# Mutating a nanobody against a VapC toxin

The target is a VapC toxin family PIN domain ribonuclease from the Telluria group.

Target sequence: MSAKCFLDTNTLVYILQGKEPLPGAKLSQAEAEANRKGEITLRLLQSSDIAIGVQVCNELCNIALRKGFNWLKTKEMLSALQLLSADILPLTLAVHKRGIFLHDKYRFHFYDALLLAAAIESGCAVFYSEDMQHGQIIENRLTIQNPFKV

Starting nanobody, numbered sequentially: QVQLQESGGGLVQAGGSLRLSCAASGRGVGDYDFGWFRKAPGKEREFVAAIKWSDGKTYYADSVKGRFAFSRDNAKNTVYLQMNSLKPEDTAVYYCVAGYILIVGSTVLSFLMYWGQGTQVTVSS

Modelled complex:
Amino acid sequence: MSAKCFLDTNTLVYILQGKEPLPGAKLSQAEAEANRKGEITLRLLQSSDIAIGVQVCNELCNIALRKGFNWLKTKEMLSALQLLSADILPLTLAVHKRGIFLHDKYRFHFYDALLLAAAIESGCAVFYSEDMQHGQIIENRLTIQNPFKV
Amino acid sequence: QVQLQESGGGLVQAGGSLRLSCAASGRGVGDYDFGWFRKAPGKEREFVAAIKWSDGKTYYADSVKGRFAFSRDNAKNTVYLQMNSLKPEDTAVYYCVAGYILIVGSTVLSFLMYWGQGTQVTVSS
Repeated sequence: MSAKCFLDTNTLVYILQGKEPLPGAKLSQAEAEANRKGEITLRLLQSSDIAIGVQVCNELCNIALRKGFNWLKTKEMLSALQLLSADILPLTLAVHKRGIFLHDKYRFHFYDALLLAAAIESGCAVFYSEDMQHGQIIENRLTIQNPFKV
Repeated sequence: QVQLQESGGGLVQAGGSLRLSCAASGRGVGDYDFGWFRKAPGKEREFVAAIKWSDGKTYYADSVKGRFAFSRDNAKNTVYLQMNSLKPEDTAVYYCVAGYILIVGSTVLSFLMYWGQGTQVTVSS
């Protein structure tokens, strides 16, 4: 049984961002790297015990609408996330208070602190993020990992 | 890079059958899921069928269930789509695809990295 994992919003965005190679066309290096990250993220969803929060769902909607990602694909991804996760953690007062504590102690940006708080409240052991310090241990119970690090 | 080459398309009368083939080659090709998507004029591409690399399980769009059968020959890195009881609404360009296909209940998420050039299937009434 794999450890319960929480995914950062930006990790999940790579699934929506993916660009198909076309016959006779070549992806830029940046596009190919984003596609590699999207594939890794989708494999994590299949192979891991996943938790997310309502904040993640809302952020995905906002990013997709702002960036013009395919809205039907976005809705299908949200539905899949709901089926894969036993709980979609609501943004409760307890999560909020823990978010303030984590911000104060570790100096995370507040919405990052709030996602980490949700991961702890969900009982996660791993928090997947590209943007945070790989290997950092939070409150002796949550390890931040970069899923794209070789 | 993975390369995909479809074959087996053509013209067939309604009620007839065709078998599509997709030969796959390239680095890492054995590690991907495979699928078929189709595009009819004036419509968006739609999912038809998928086969999971890990266990060989097959999945179908509701519009083709019971009529289409997807199979894989691992030794040849080739996948097949047997299409029976064809209807005029099955007329489309059929694309073989490779990538990762996550199926959750009735929801299909996919991250498709490689697409074939397509093969035309035309079903006359």

Every structure and binding outcome here is a computational prediction, not a measurement.

## Y100M + L102F

Does Y100M + L102F improve the fit to the target? No, predicted binding worsens sharply. In the starting binder's CDR3 loop, Tyr100 and Leu102 both rest against target Leu42. The mutant has no reliable pose, leaving the cause unclear.

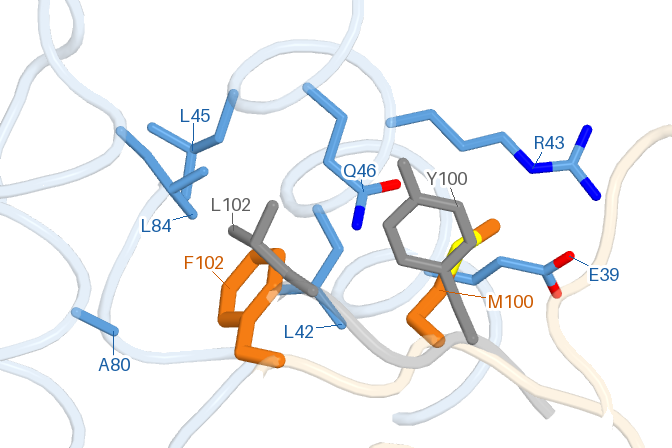
Y100M + L102F near target Leu42 and Gln46, with old side chains gray, new ones orange and target residues blue. These views use one predicted model apiece and draw its polar contacts as dashes; the discussion ignores those that don't recur across predictions.

## L102Q + L109F

What does L102Q + L109F do to affinity? It lowers predicted affinity steeply. Both binder leucines touched target Leu42, and polar glutamine may suit that greasy surface poorly, but no dependable pose emerges to check.

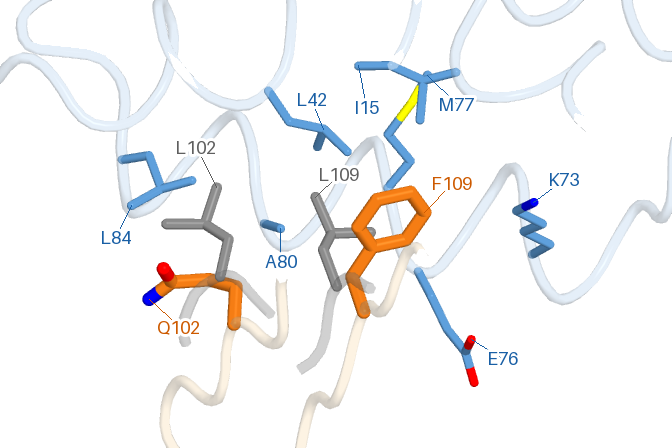
L102Q + L109F near target Leu42, Met77 and Ala80.

## Y100Q + T107Q + F111L

Would Y100Q + T107Q + F111L bind better or worse than the current lead? Worse, the prediction says. It removes binder rings from target Leu42 and Glu39 and changes the threonine beside target Ala80. The new contacts are uncertain.

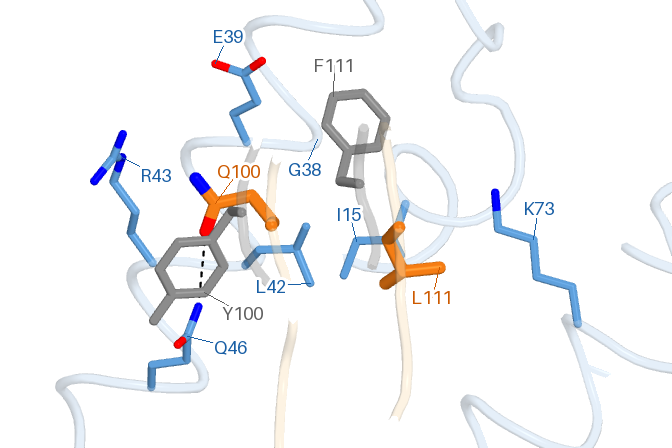
Y100Q and F111L near target Glu39 and Leu42.

## L102I + L109F + M113L

What does L102I + L109F + M113L do to binding? It greatly strengthens predicted binding, and this design becomes the current lead.

The binder shifts. Its residue 102 leaves target Leu42 and sits against Gln46 and Leu84, while its new Phe109 lies along the target helix at Glu76, Ser79, Ala80 and Leu83. Binder residue 113 trades contact with target Glu39 for a backbone hydrogen bond to Glu20. Binder Tyr32 and Tyr100 also gain hydrogen bonds, to target Glu39 and Arg43 respectively. The reshaped hydrophobic side chains may allow better seating, though no single mutation can take credit.

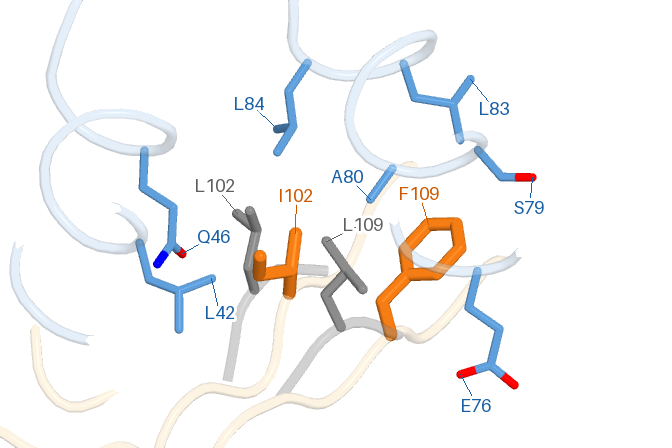
L102I and L109F near target Gln46, Ala80, Leu83 and Leu84.

## L113D + Y114L

Is L113D + Y114L favourable for binding? It is predicted to be strongly unfavourable. The binder adopts a different pose, with its Asp113 forming a salt bridge to target Lys73 in place of the backbone bond to Glu20. Binder residue 114 loses its hold on target Pro21.

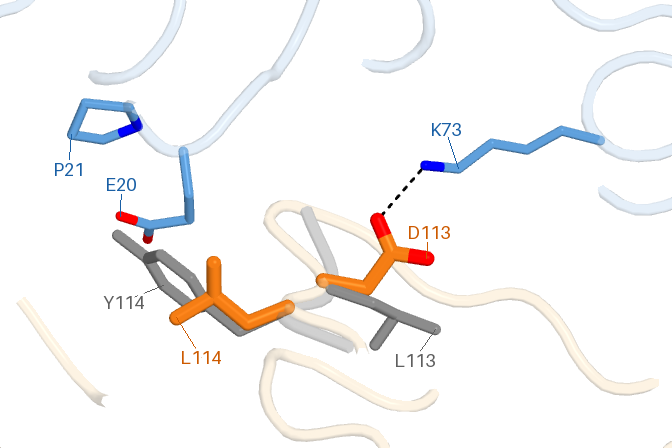
L113D + Y114L near target Glu20, Pro21 and Lys73, with the old binder overlaid on the new pose.

## V104L + S110H + Y114P

Does V104L + S110H + Y114P improve the fit? No, modelled binding is far worse. The original binder residues contacted target Leu83, Lys73 and Pro21, respectively. Proline might distort the loop, but the pose is too uncertain to tell.

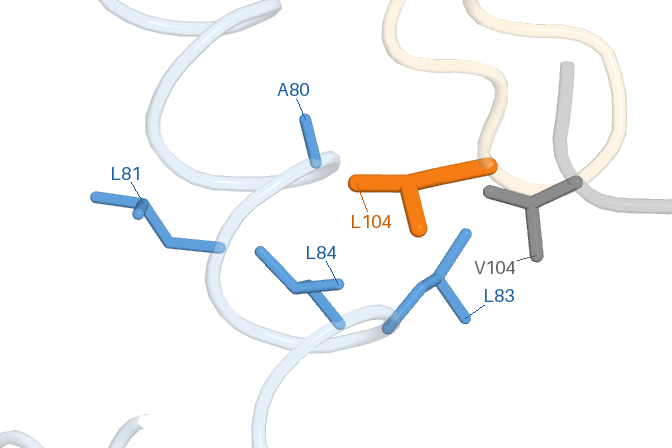
V104L near target Leu83 and Leu84.

## D31E + Y100F

What does D31E + Y100F do to affinity? Predicted affinity falls sharply. Binder residue 31, in CDR1, only grazes target Arg43 before and after. Binder Phe100 keeps tyrosine's packing but lacks the hydroxyl to bond with Arg43. The pose shifts, and binder Tyr32 loses target Glu39.

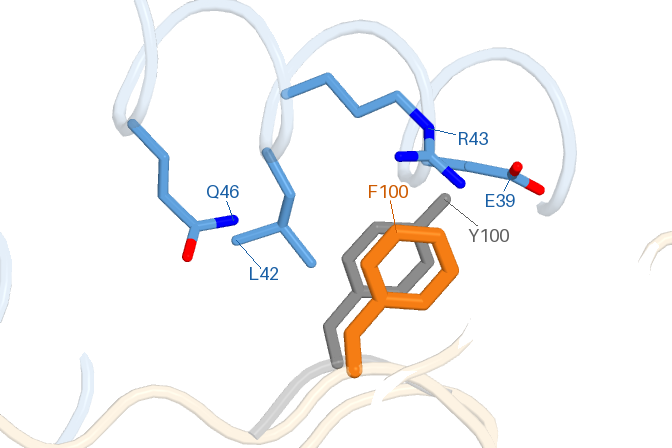
Y100F near target Glu39, Leu42 and Arg43.

## I102L + L113E

Would I102L + L113E bind better or worse? Much worse, by prediction. Binder Leu102 keeps isoleucine's contacts. Binder Glu113 pairs with target Lys73 but also sits near the negative Glu20, which loses its bond to the backbone of binder Leu112. Charge repulsion is a plausible cause.

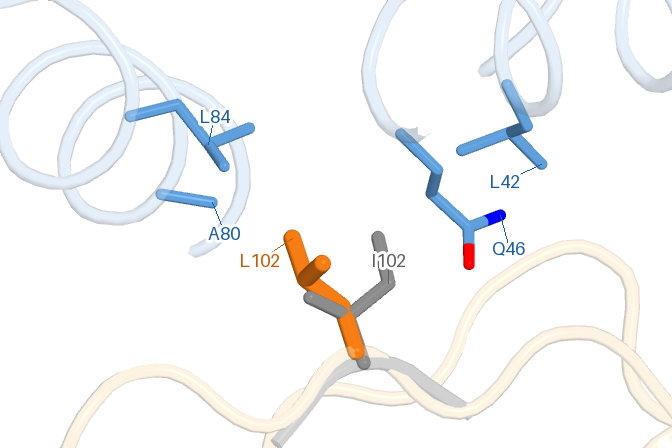
I102L near target Gln46 and Leu84.

## D31E + F34Y + Y100F

What does D31E + F34Y + Y100F do to binding? It weakens predicted binding considerably. Binder residue 34 makes no lasting target contact either way. The pose shifts again: binder Phe100 loses target Leu42 and the Arg43 hydrogen bond, and binder Tyr32 lets go of target Glu39.

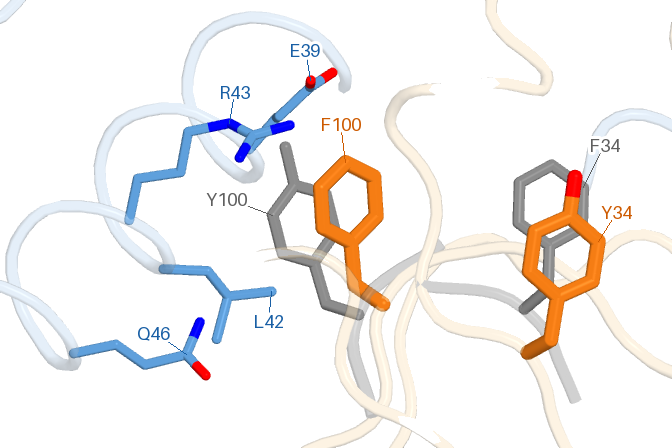
F34Y and Y100F, with target Glu39, Leu42 and Arg43.

## Y32F + F111Y + Y114F

Is Y32F + F111Y + Y114F favourable? The prediction is strongly unfavourable. Without its hydroxyl, binder residue 32 loses target Glu39. Binder residue 111 leaves target Lys73, Met77 and Ala80 and bonds to the backbone of Asn35, perhaps because its added hydroxyl needs a polar partner. Binder Phe114 stays on target Pro21.

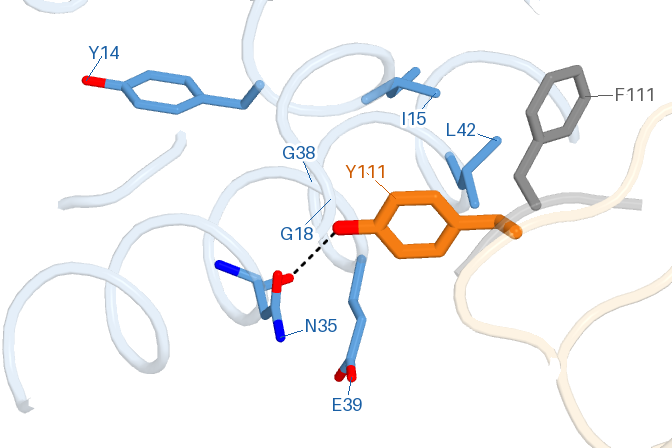
F111Y near target Ile15, Asn35 and Leu42.

## F111G + L113K

Does F111G + L113K improve the fit? No, computed binding worsens greatly, with no trustworthy pose. Glycine removes the binder ring nestled among target Ile15, Leu42 and Met77, probably leaving a gap, while lysine adds charge near target Glu20 and Lys73.

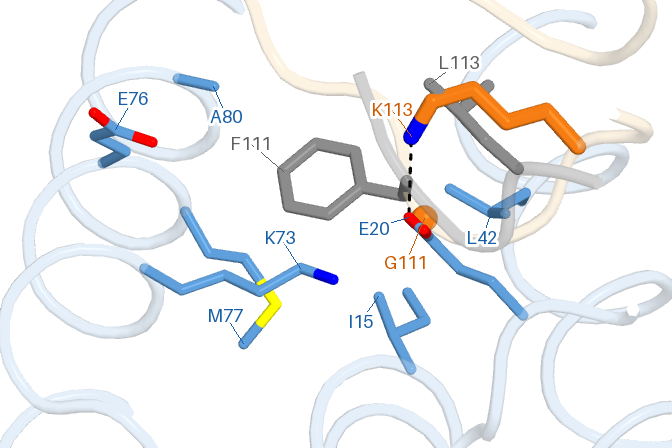
F111G + L113K near target Ile15, Glu20, Leu42 and Met77.

## F109H + Y114F

What does F109H + Y114F do to affinity? Nothing meaningful: predicted affinity holds steady, and the current lead stays. Binder His109 covers the same helix, losing target Leu83 but hydrogen bonding to Ser79, possibly an even trade. Binder Phe114 keeps target Pro21.

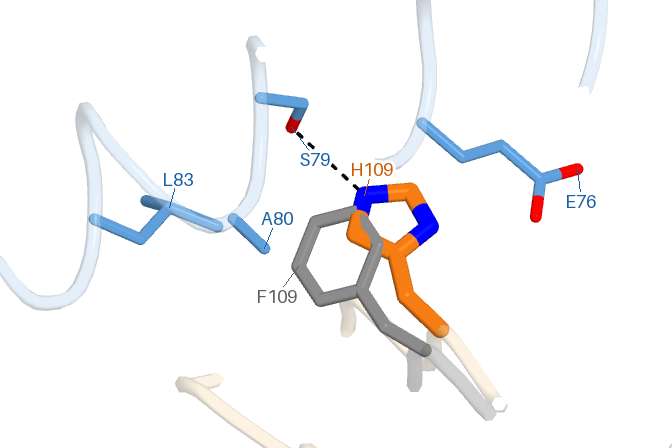
F109H near target Glu76, Ser79, Ala80 and Leu83.

## Y100N + L112S + L113S

Would Y100N + L112S + L113S bind better or worse? Far worse in the model, and in a different pose. Binder Asn100 bonds to target Glu39 but gives up Leu42 and Arg43. The binder's serines lose both backbone bonds to target Glu20, and Ser112 seems too small to replace leucine's packing against target Gly18, Gly38 and Leu42.

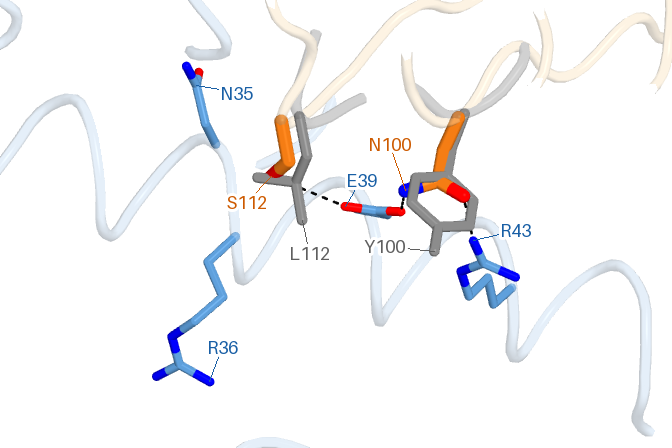
Y100N and L112S near target Asn35, Glu39 and Arg43, with the old binder overlaid on the new pose.

## Y100I + F109H + S110F

What does Y100I + F109H + S110F do to binding? It severely weakens predicted binding and leaves the pose unresolved. His109 was tolerated earlier, so suspicion falls on losing the binder's ring beside target Arg43, or adding bulk where its Ser110 backbone bonded to target Lys73.

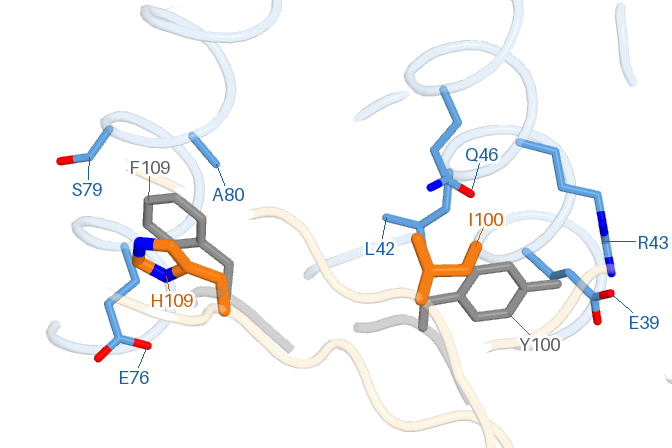
Y100I and F109H near target Leu42, Arg43 and Ser79.

## V104M + F109L + L113I

Is V104M + F109L + L113I favourable? It is predicted to be very unfavourable. Binder Val104 and Phe109 shared target Leu83, and binder Leu113 bonded to target Glu20. All three positions stay hydrophobic, so shape may matter, but no credible pose is available to explain the loss.

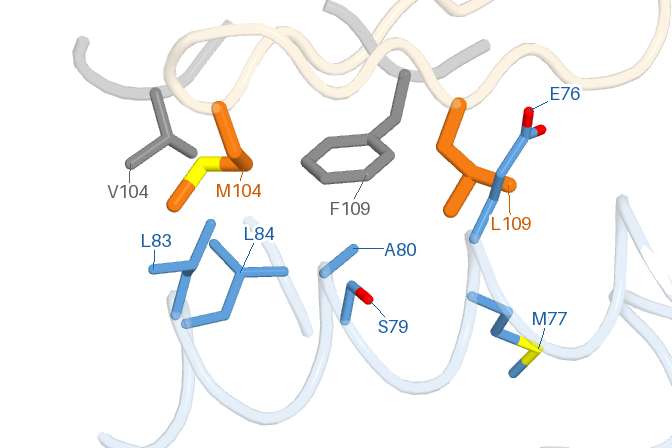
V104M and F109L near target Ala80 and Leu83.

## K57R + Y100F

Does K57R + Y100F improve the fit? Yes, predicted binding improves, and this design becomes the current lead.

Binder residue 57, in CDR2, has no persistent target contact before or after. Binder Phe100 still lies against target Glu39, Leu42 and Arg43. Its hydrogen bond to Arg43 is gone, but the backbone of binder Asp31 now makes one. Both earlier Y100F designs carried D31E, which suggests that D31E, or the combination, was their problem. Neither mutation here is tested alone.

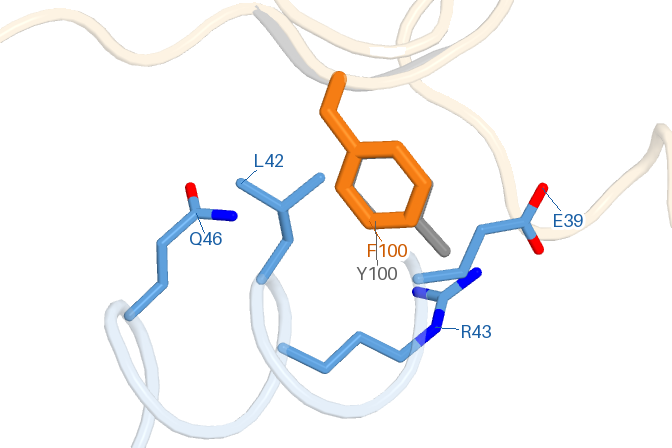
Y100F near target Glu39, Leu42 and Arg43.

## W53E + L112V

What does W53E + L112V do to affinity? Predicted affinity drops steeply. Binder Trp53 only brushed target Arg43, and glutamate finds no stable partner. In a shifted pose, binder Val112 loses leucine's packing and its backbone bond to target Glu20. The shorter, branched side chain may fit this site poorly.

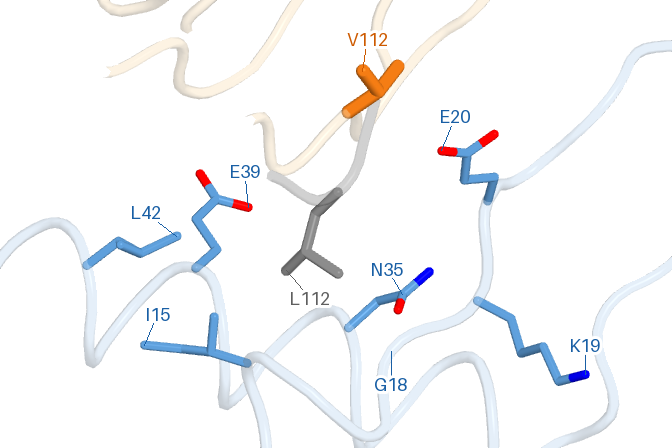
L112V near target Gly18, Glu20, Glu39 and Leu42.

## D31P + Y32V

Would D31P + Y32V bind better or worse? The prediction is far worse. Binder Pro31 keeps the backbone bond to target Arg43 and adds packing, but binder Val32 loses target Glu39 altogether. That loss is the likelier cause.

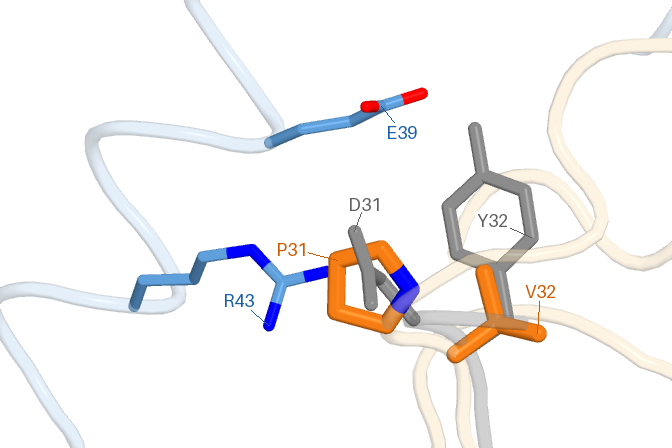
D31P + Y32V near target Glu39 and Arg43.

## What this target wants

The best design carries K57R + Y100F + L102I + L109F + M113L and is predicted to bind far better than the starting nanobody, with a confidently modelled interface.

Final sequence: QVQLQESGGGLVQAGGSLRLSCAASGRGVGDYDFGWFRKAPGKEREFVAAIKWSDGRTYYADSVKGRFAFSRDNAKNTVYLQMNSLKPEDTAVYYCVAGFIIIVGSTVFSFLLYWGQGTQVTVSS

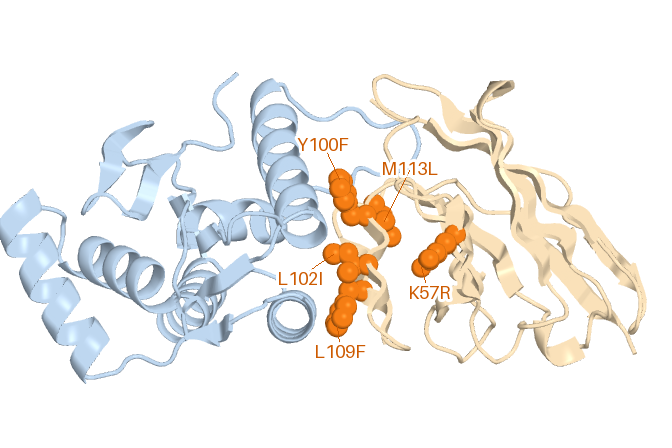
The final complex, with the target pale blue, the binder pale orange and side chains that differ from the start as orange spheres.

The predictions favor a largely hydrophobic CDR3 spread across the target's helices. On the binder, that means an aromatic ring at 100 against target Leu42 and Arg43, Ile102 and Val104 against target Leu84 and Leu83, and phenylalanine or histidine at 109 along target Ala80. Binder Phe111 fills the space among target Ile15, Leu42 and Met77, with binder Leu112 packed nearby.

The favored polar contacts come mostly from the binder's backbone: Asp31 to target Arg43, Ser110 to target Lys73, and Leu112 and Leu113 to target Glu20. Binder Tyr32 adds a side-chain hydrogen bond to target Glu39.

The predictions argue against charge at binder position 113, smaller residues at 111 or 112, non-aromatic residues at 100, glutamate at 31, and losing Tyr32's hydroxyl. Because every design changes several residues, these warnings remain inferences.